The binder covers a largely hydrophobic stretch of strands and loops near the target's N-terminus, along with a neighbouring pocket lined by aromatic side chains and bordered by arginines. The target is a NUDIX domain-containing protein from Ligilactobacillus, and the binder is a 71-residue minibinder with three helices.

Target sequence: MKWENNYFEISGTENSFKIVQKTGGVVIAPQVLKKFILIRVKRMDQKEYWEFPRGFIENDESFEHGAIRELREEMNIVTSDIHDLGEIKIDSGLILSNVRMVLAKVPEYELSKIELQDSEKILDYRLFSIDELCNLIRNKELVDSFTRSICLELLLDKDI

Starting binder sequence: HHDDPELRKLYNELKEETKKNIKEAKGDPKKLKALEQFLKDLEDLYENDPEFVPKAVTAMAIALATMLQFL

Backbone model:
């Protein structure tokens, strides 16, 4: 059996199937001055979480362009100032994935223009300092793996 | 088309989960389009691909779950 769409390819027979993320995805930390924008999302367990925004990279699109486009589409944020924070795996035991973490430096004047894409899933947004993110982690209130991984990269980078 | 009860059960469960997500994606055209195409492809594989077995349904469920993380 073989199946694909714009994002995945599945191939295999009877006892073994391989799942490959084709172009990949981005997880984006939007930064305004010294604070970071997180979204409040509702997930499959019907619970709400603070998370960094994320999206698929489209065909023939770089991860930088994908990040720029996703911020425009989901939050009405316009920026081209994208910094690579490195690769992360979704789950190397289940899927051959291609996900990049990125920092997007957002001009302060964009804050007044933020408009969340109309969705039952994305409920709100908020700015957090790195100290506030650390406190959420200490209190076990920040549990999304991609979001925690970006927080680690931010803490390790003295120039962020 | 298959007579395997395990395959039929897994297929119907994934099909219903996909339909639920289509309903919840109203107002998000990109997500809606991707999910509607996923449902069509799932139905085509079940009806027409003799290699569409229970493990293939599991693989498609993982793809759906990942789509929901990023769409």

At the start, binder helices 2 and 3 lie against target M1, W3, F8, I10, F17 and I19, while binder F70 reaches into the pocket around target F56 and F146. All complexes here are computed models, so each binding outcome is a prediction rather than a measurement. Each trial is compared with the incumbent, the best design so far.

## Trial 1: N21A

N21A, in helix 1, leaves the modelled interaction essentially unchanged. Neither asparagine nor alanine keeps a contact with the target, so removing the amide has no evident cost. The starting design remains the incumbent.

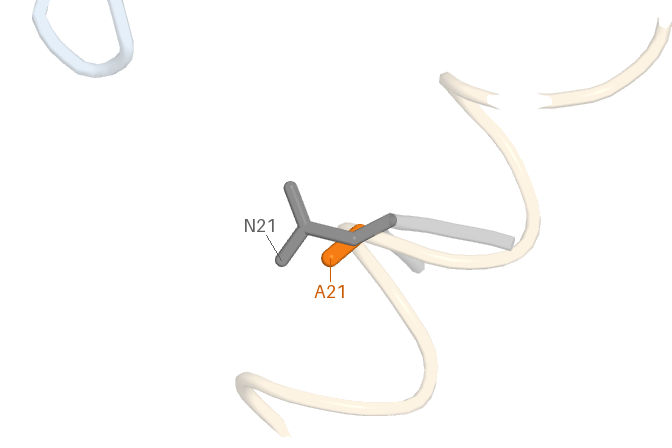
Binder substitution N21A, with the old side chain in gray and the new one in orange; target residues, blue in close-ups, are too distant to appear here. Only one of the repeated predictions is pictured each time, with dashes for its possible hydrogen bonds; the text counts only contacts that most of the models share.

## Trial 2: A63L

With A63L in helix 3, the modelled interaction gets weaker. Alanine sits against target W3 and F8, and leucine reaches I10 as well. Elsewhere, binder T66 gains target I90, but binder A59 loses target I19 and binder L71 loses target Y7. Leucine may be bulky enough to shift the helix on the strands. It is not kept.

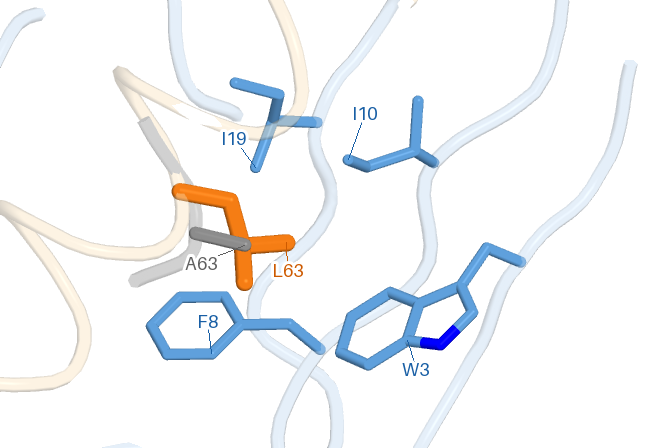
A63L beside target W3, F8, I10 and I19.

## Trial 3: A34V

A34V, in helix 2, makes the modelled interaction stronger. Alanine only grazes target Y7, whereas valine packs against it, probably covering more of the aromatic ring with its extra methyl groups. The gain comes despite the loss of the salt bridge from binder K30 to target E73 and of binder L71's contact with Y7. A34V enters the incumbent.

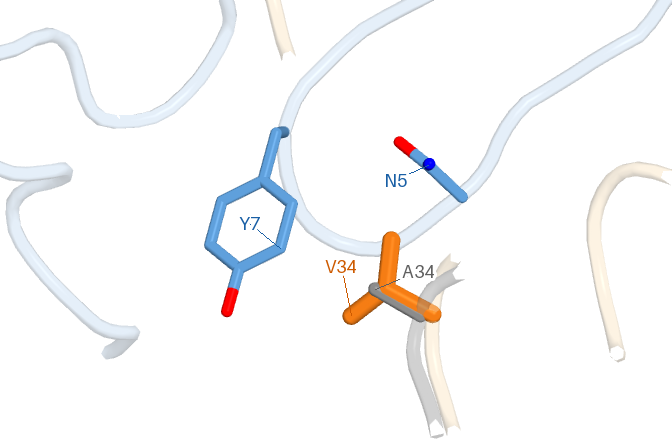
A34V with target N5 and Y7.

## Trial 4: V53N

The modelled interaction holds steady with V53N, in the loop before helix 3. Valine rests on target E14 and F17; asparagine keeps the F17 contact and hydrogen-bonds to the E14 backbone. Trading some packing for a polar bond appears to be an even exchange, and V53 stays.

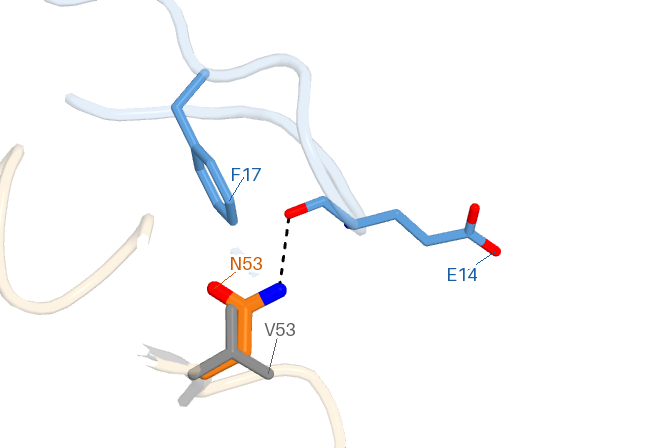
V53N near target E14 and F17.

## Trial 5: F38H and D41N

Together, F38H and D41N in helix 2 make the modelled interaction much weaker. In the incumbent, both residues press against target W3, and D41 also hydrogen-bonds to it. The variant cannot be placed reliably on the target, so its contacts are unknown. A smaller, more polar ring and the loss of a charged acceptor could each loosen the hold on the tryptophan, but their effects are not separated. Both are dropped.

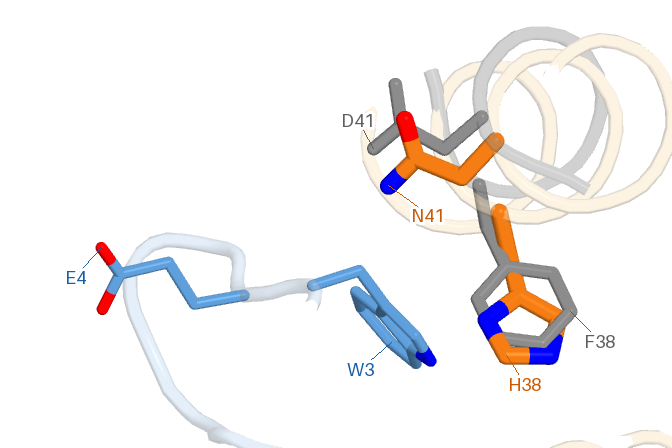
F38H and D41N with target W3 and E4.

## Trial 6: D49L and F70N

Pairing D49L in a loop with F70N at the end of helix 3 gives a far weaker modelled interaction. D49 only brushes target M1. F70 fills the pocket formed by target G25, R54, G55, F56, V99 and F146, and its backbone hydrogen-bonds to that of F56. No dependable arrangement emerges for the variant. Replacing the large ring with a small amide is the likelier cause, though D49L may contribute. The incumbent stands.

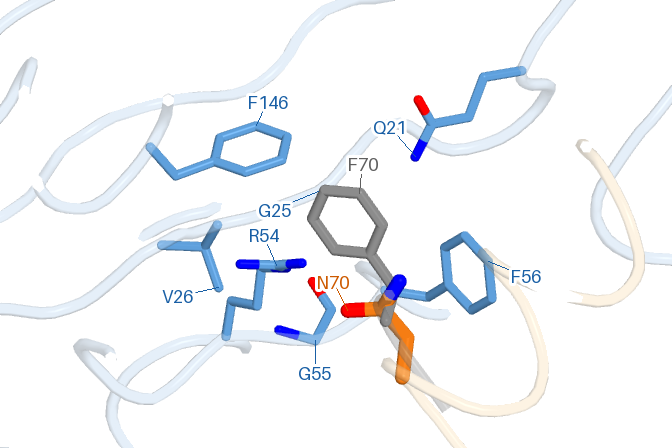
F70N among target Q21, G25, V26, R54, G55, F56 and F146.

## Trial 7: L45V

L45V, in helix 2, weakens the modelled interaction. Leucine spans target M1 and W3, while the shorter valine hardly reaches M1 and loses W3. Binder A56 and M60 pick up contacts with M1, apparently too little to compensate. L45 is retained.

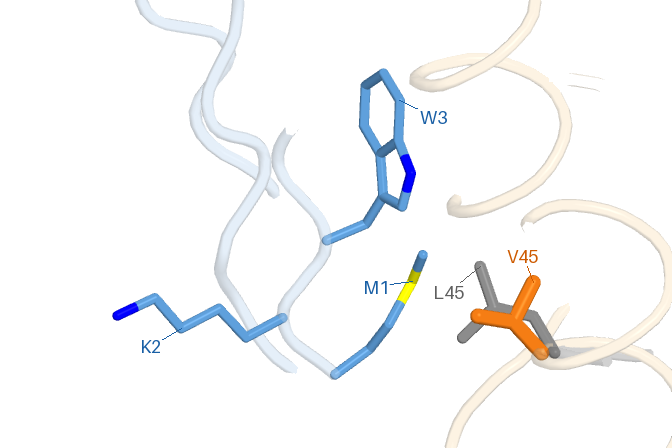
L45V beside target M1, K2 and W3.

## Trial 8: L10K and V57A

The modelled interaction gets stronger with L10K in helix 1 and V57A in helix 3. Neither position has a lasting target contact before or after, although binder Q69 gains a hydrogen bond to target R43. An effect on how the helices settle together is possible, but the contacts at these positions do not explain the result, and neither substitution can be credited alone. Both are carried forward.

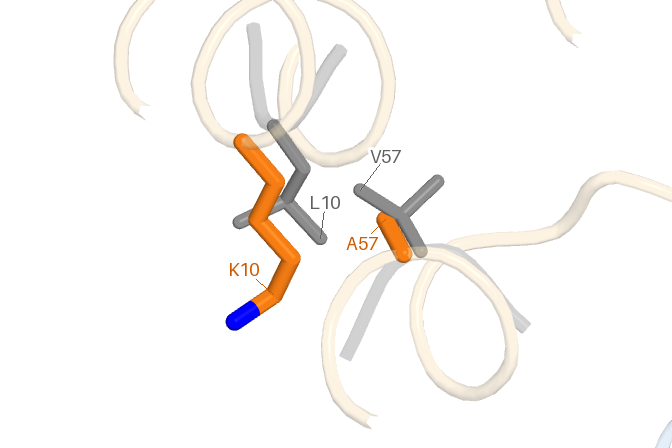
L10K and V57A, with no target residue near enough to be drawn.

## Trial 9: A63V

A63V, in helix 3, strengthens the modelled interaction. In the incumbent, alanine makes only glancing contact with target W3, F8 and I10; valine packs against them all. Given the earlier result with leucine, this looks like a small hydrophobic hollow that valine fills without crowding. A63V joins the incumbent.

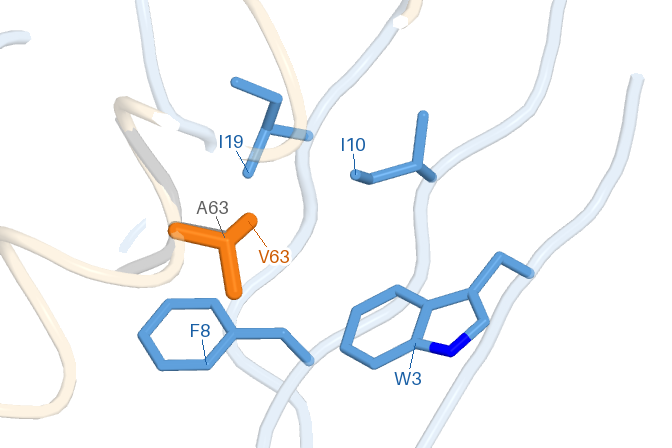
A63V with target W3, F8, I10 and I19.

## Trial 10: F38I

A weaker modelled interaction follows F38I in helix 2. Phenylalanine lies against target W3, whereas isoleucine just skims W3 and N5. Binder E17 and L68 also lose target M44, while the backbone of binder Q69 gains a hydrogen bond to target R54. Hydrophobicity alone seems insufficient here: a broad, flat ring probably meets the tryptophan better. F38 stays.

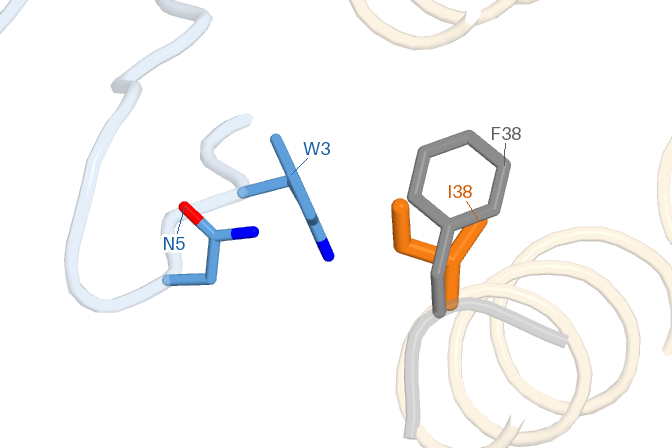
F38I near target W3 and N5.

## Trial 11: Q69M

Q69M, in helix 3, makes little difference to the modelled interaction. Glutamine hydrogen-bonds to target R54; methionine bonds to it through the backbone and adds packing against target I90 and F146. Losses elsewhere may cancel that gain: binder E17 leaves target M44, binder I62 leaves target I95, and the binder L68 backbone loses its bond to target R43. The substitution is not adopted.

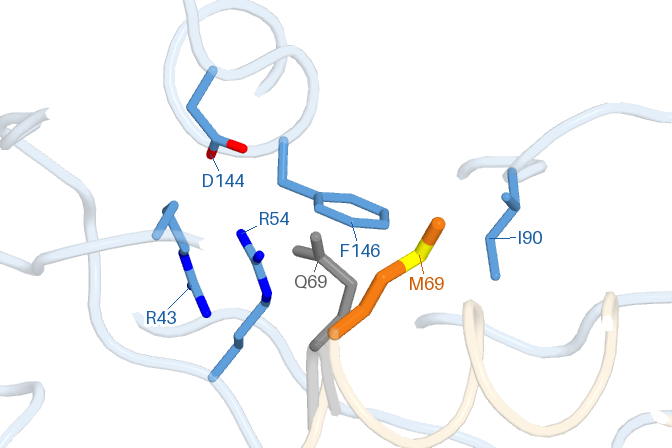
Q69M among target R43, R54, I90, D144 and F146.

## Trial 12: T66I

After T66I in helix 3, the modelled interaction is about as strong as before. Isoleucine keeps threonine's contacts with target F8 and I95 and adds I90. Binder V53 and Q69 gain packing on target E14 and R43 respectively, but binder F52 and A56 lose target M1. Contact seems to be redistributed with no net benefit, and T66 remains.

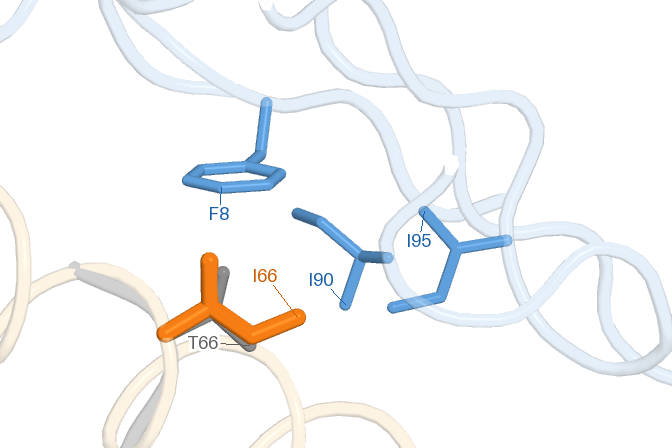
T66I beside target F8, I90 and I95.

## Trial 13: V63I

The modelled interaction weakens with V63I in helix 3. Isoleucine retains target W3, F8 and I10 and extends to I19, and binder K55 gains a hydrogen bond to target N15. These added contacts do not account for the decline. As with leucine, the side chain may simply be too large for the hollow, even though it shares valine's beta branching. The incumbent keeps V63.

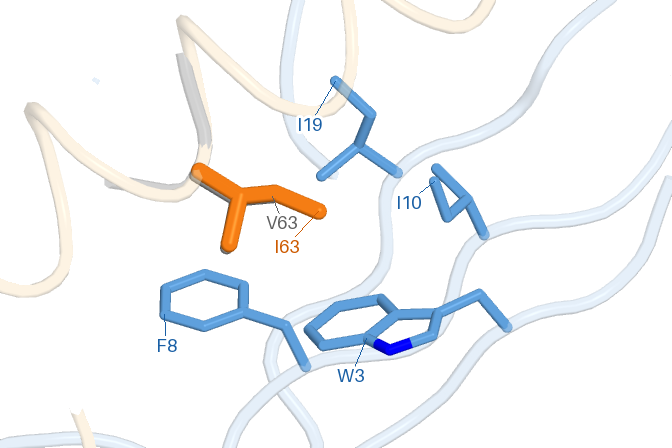
V63I with target W3, F8, I10 and I19.

## Trial 14: K31M

K31M, in helix 2, leaves the modelled interaction much as it is. Lysine sits near the like charge of target K121, and methionine removes that pairing without making a stable contact of its own. Binder V34 also loses its packing on target Y7, which may offset any relief from repulsion. The incumbent is unchanged.

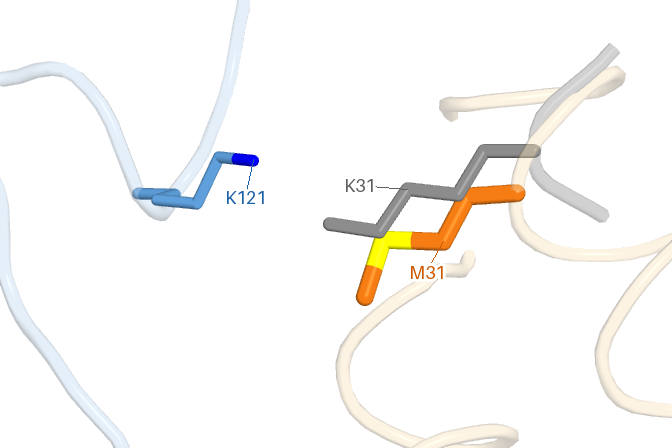
K31M near target K121.

## Trial 15: A59G and L71N

With A59G in helix 3 and L71N at the C-terminus, the modelled interaction gets much weaker. Alanine's methyl group nestles against target I10 and I19, which glycine scarcely reaches. Leucine rests on target F56, while asparagine only brushes R43 and F56. Binder E17 also loses target M44, and binder I62 and T66 lose target I95. Both substitutions remove hydrophobic contact, and glycine may also destabilize the helix, but their shares of the loss are unknown. Neither is kept.

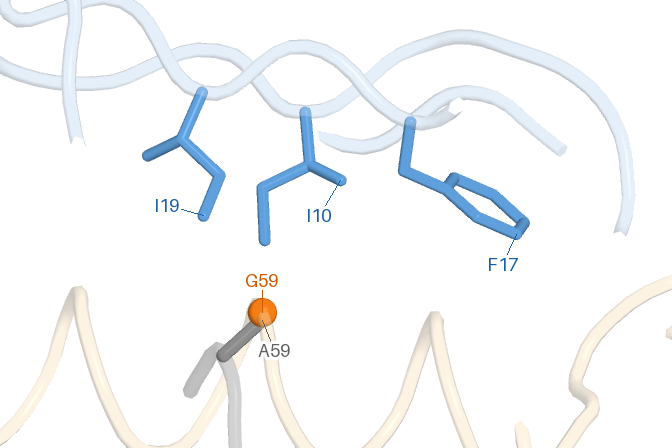
A59G beside target I10, F17 and I19.

## Trial 16: F52I

F52I, in the loop before helix 3, yields a weaker modelled interaction. Phenylalanine packs against target M1, but isoleucine makes only marginal contact. Neighbouring binder E51 also loses both its packing on M1 and its hydrogen bond to that residue's backbone, suggesting that the ring helps seat the loop on the target's N-terminus. F52 is retained.

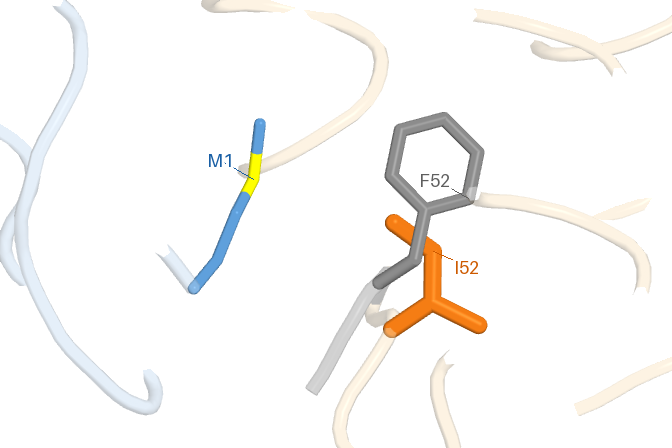
F52I with target M1.

## The resulting design

The best design overall carries L10K, A34V, V57A and A63V. Its modelled interaction is much stronger than that of the starting design, and its interface is predicted with confidence.

Final binder sequence: HHDDPELRKKYNELKEETKKNIKEAKGDPKKLKVLEQFLKDLEDLYENDPEFVPKAATAMAIVLATMLQFL

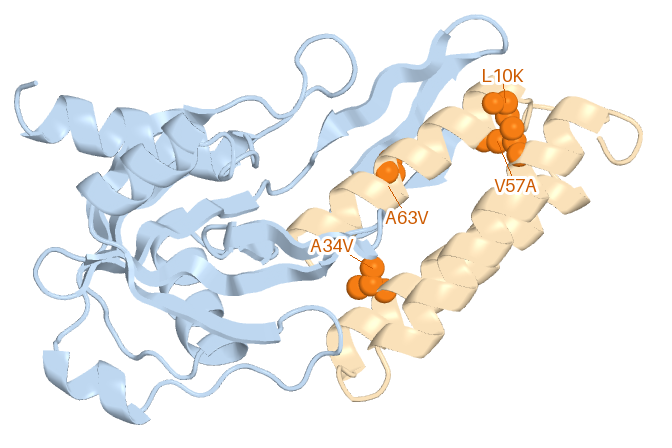
The whole final complex, with the target in pale blue, the binder in pale orange and the side chains that differ from the start as orange spheres.

## What the target wants from a binder

The predictions favor a closely fitted hydrophobic face over the target's N-terminal strands. On the binder, phenylalanine is preferred to isoleucine at 38 and 52, against target W3 and M1 respectively, and leucine at 45 has the reach to span both. Valine suits position 34, against target Y7, and position 63, against target W3, F8 and I10.

Evidence from paired substitutions is less specific. It supports keeping binder F70 in the aromatic pocket, D41 as a hydrogen-bond partner for target W3, A59 against target I10 and I19, and L71 against target F56. Away from the interface, binder K10 and A57 are favored as a pair.

The predictions argue against leucine or isoleucine at 63, shortening L45, and replacing the aromatic anchors with smaller or polar side chains. Extra contacts alone are not enough: a new hydrogen bond at 53, or more hydrophobic packing at 66 or 69, leaves predicted binding about the same.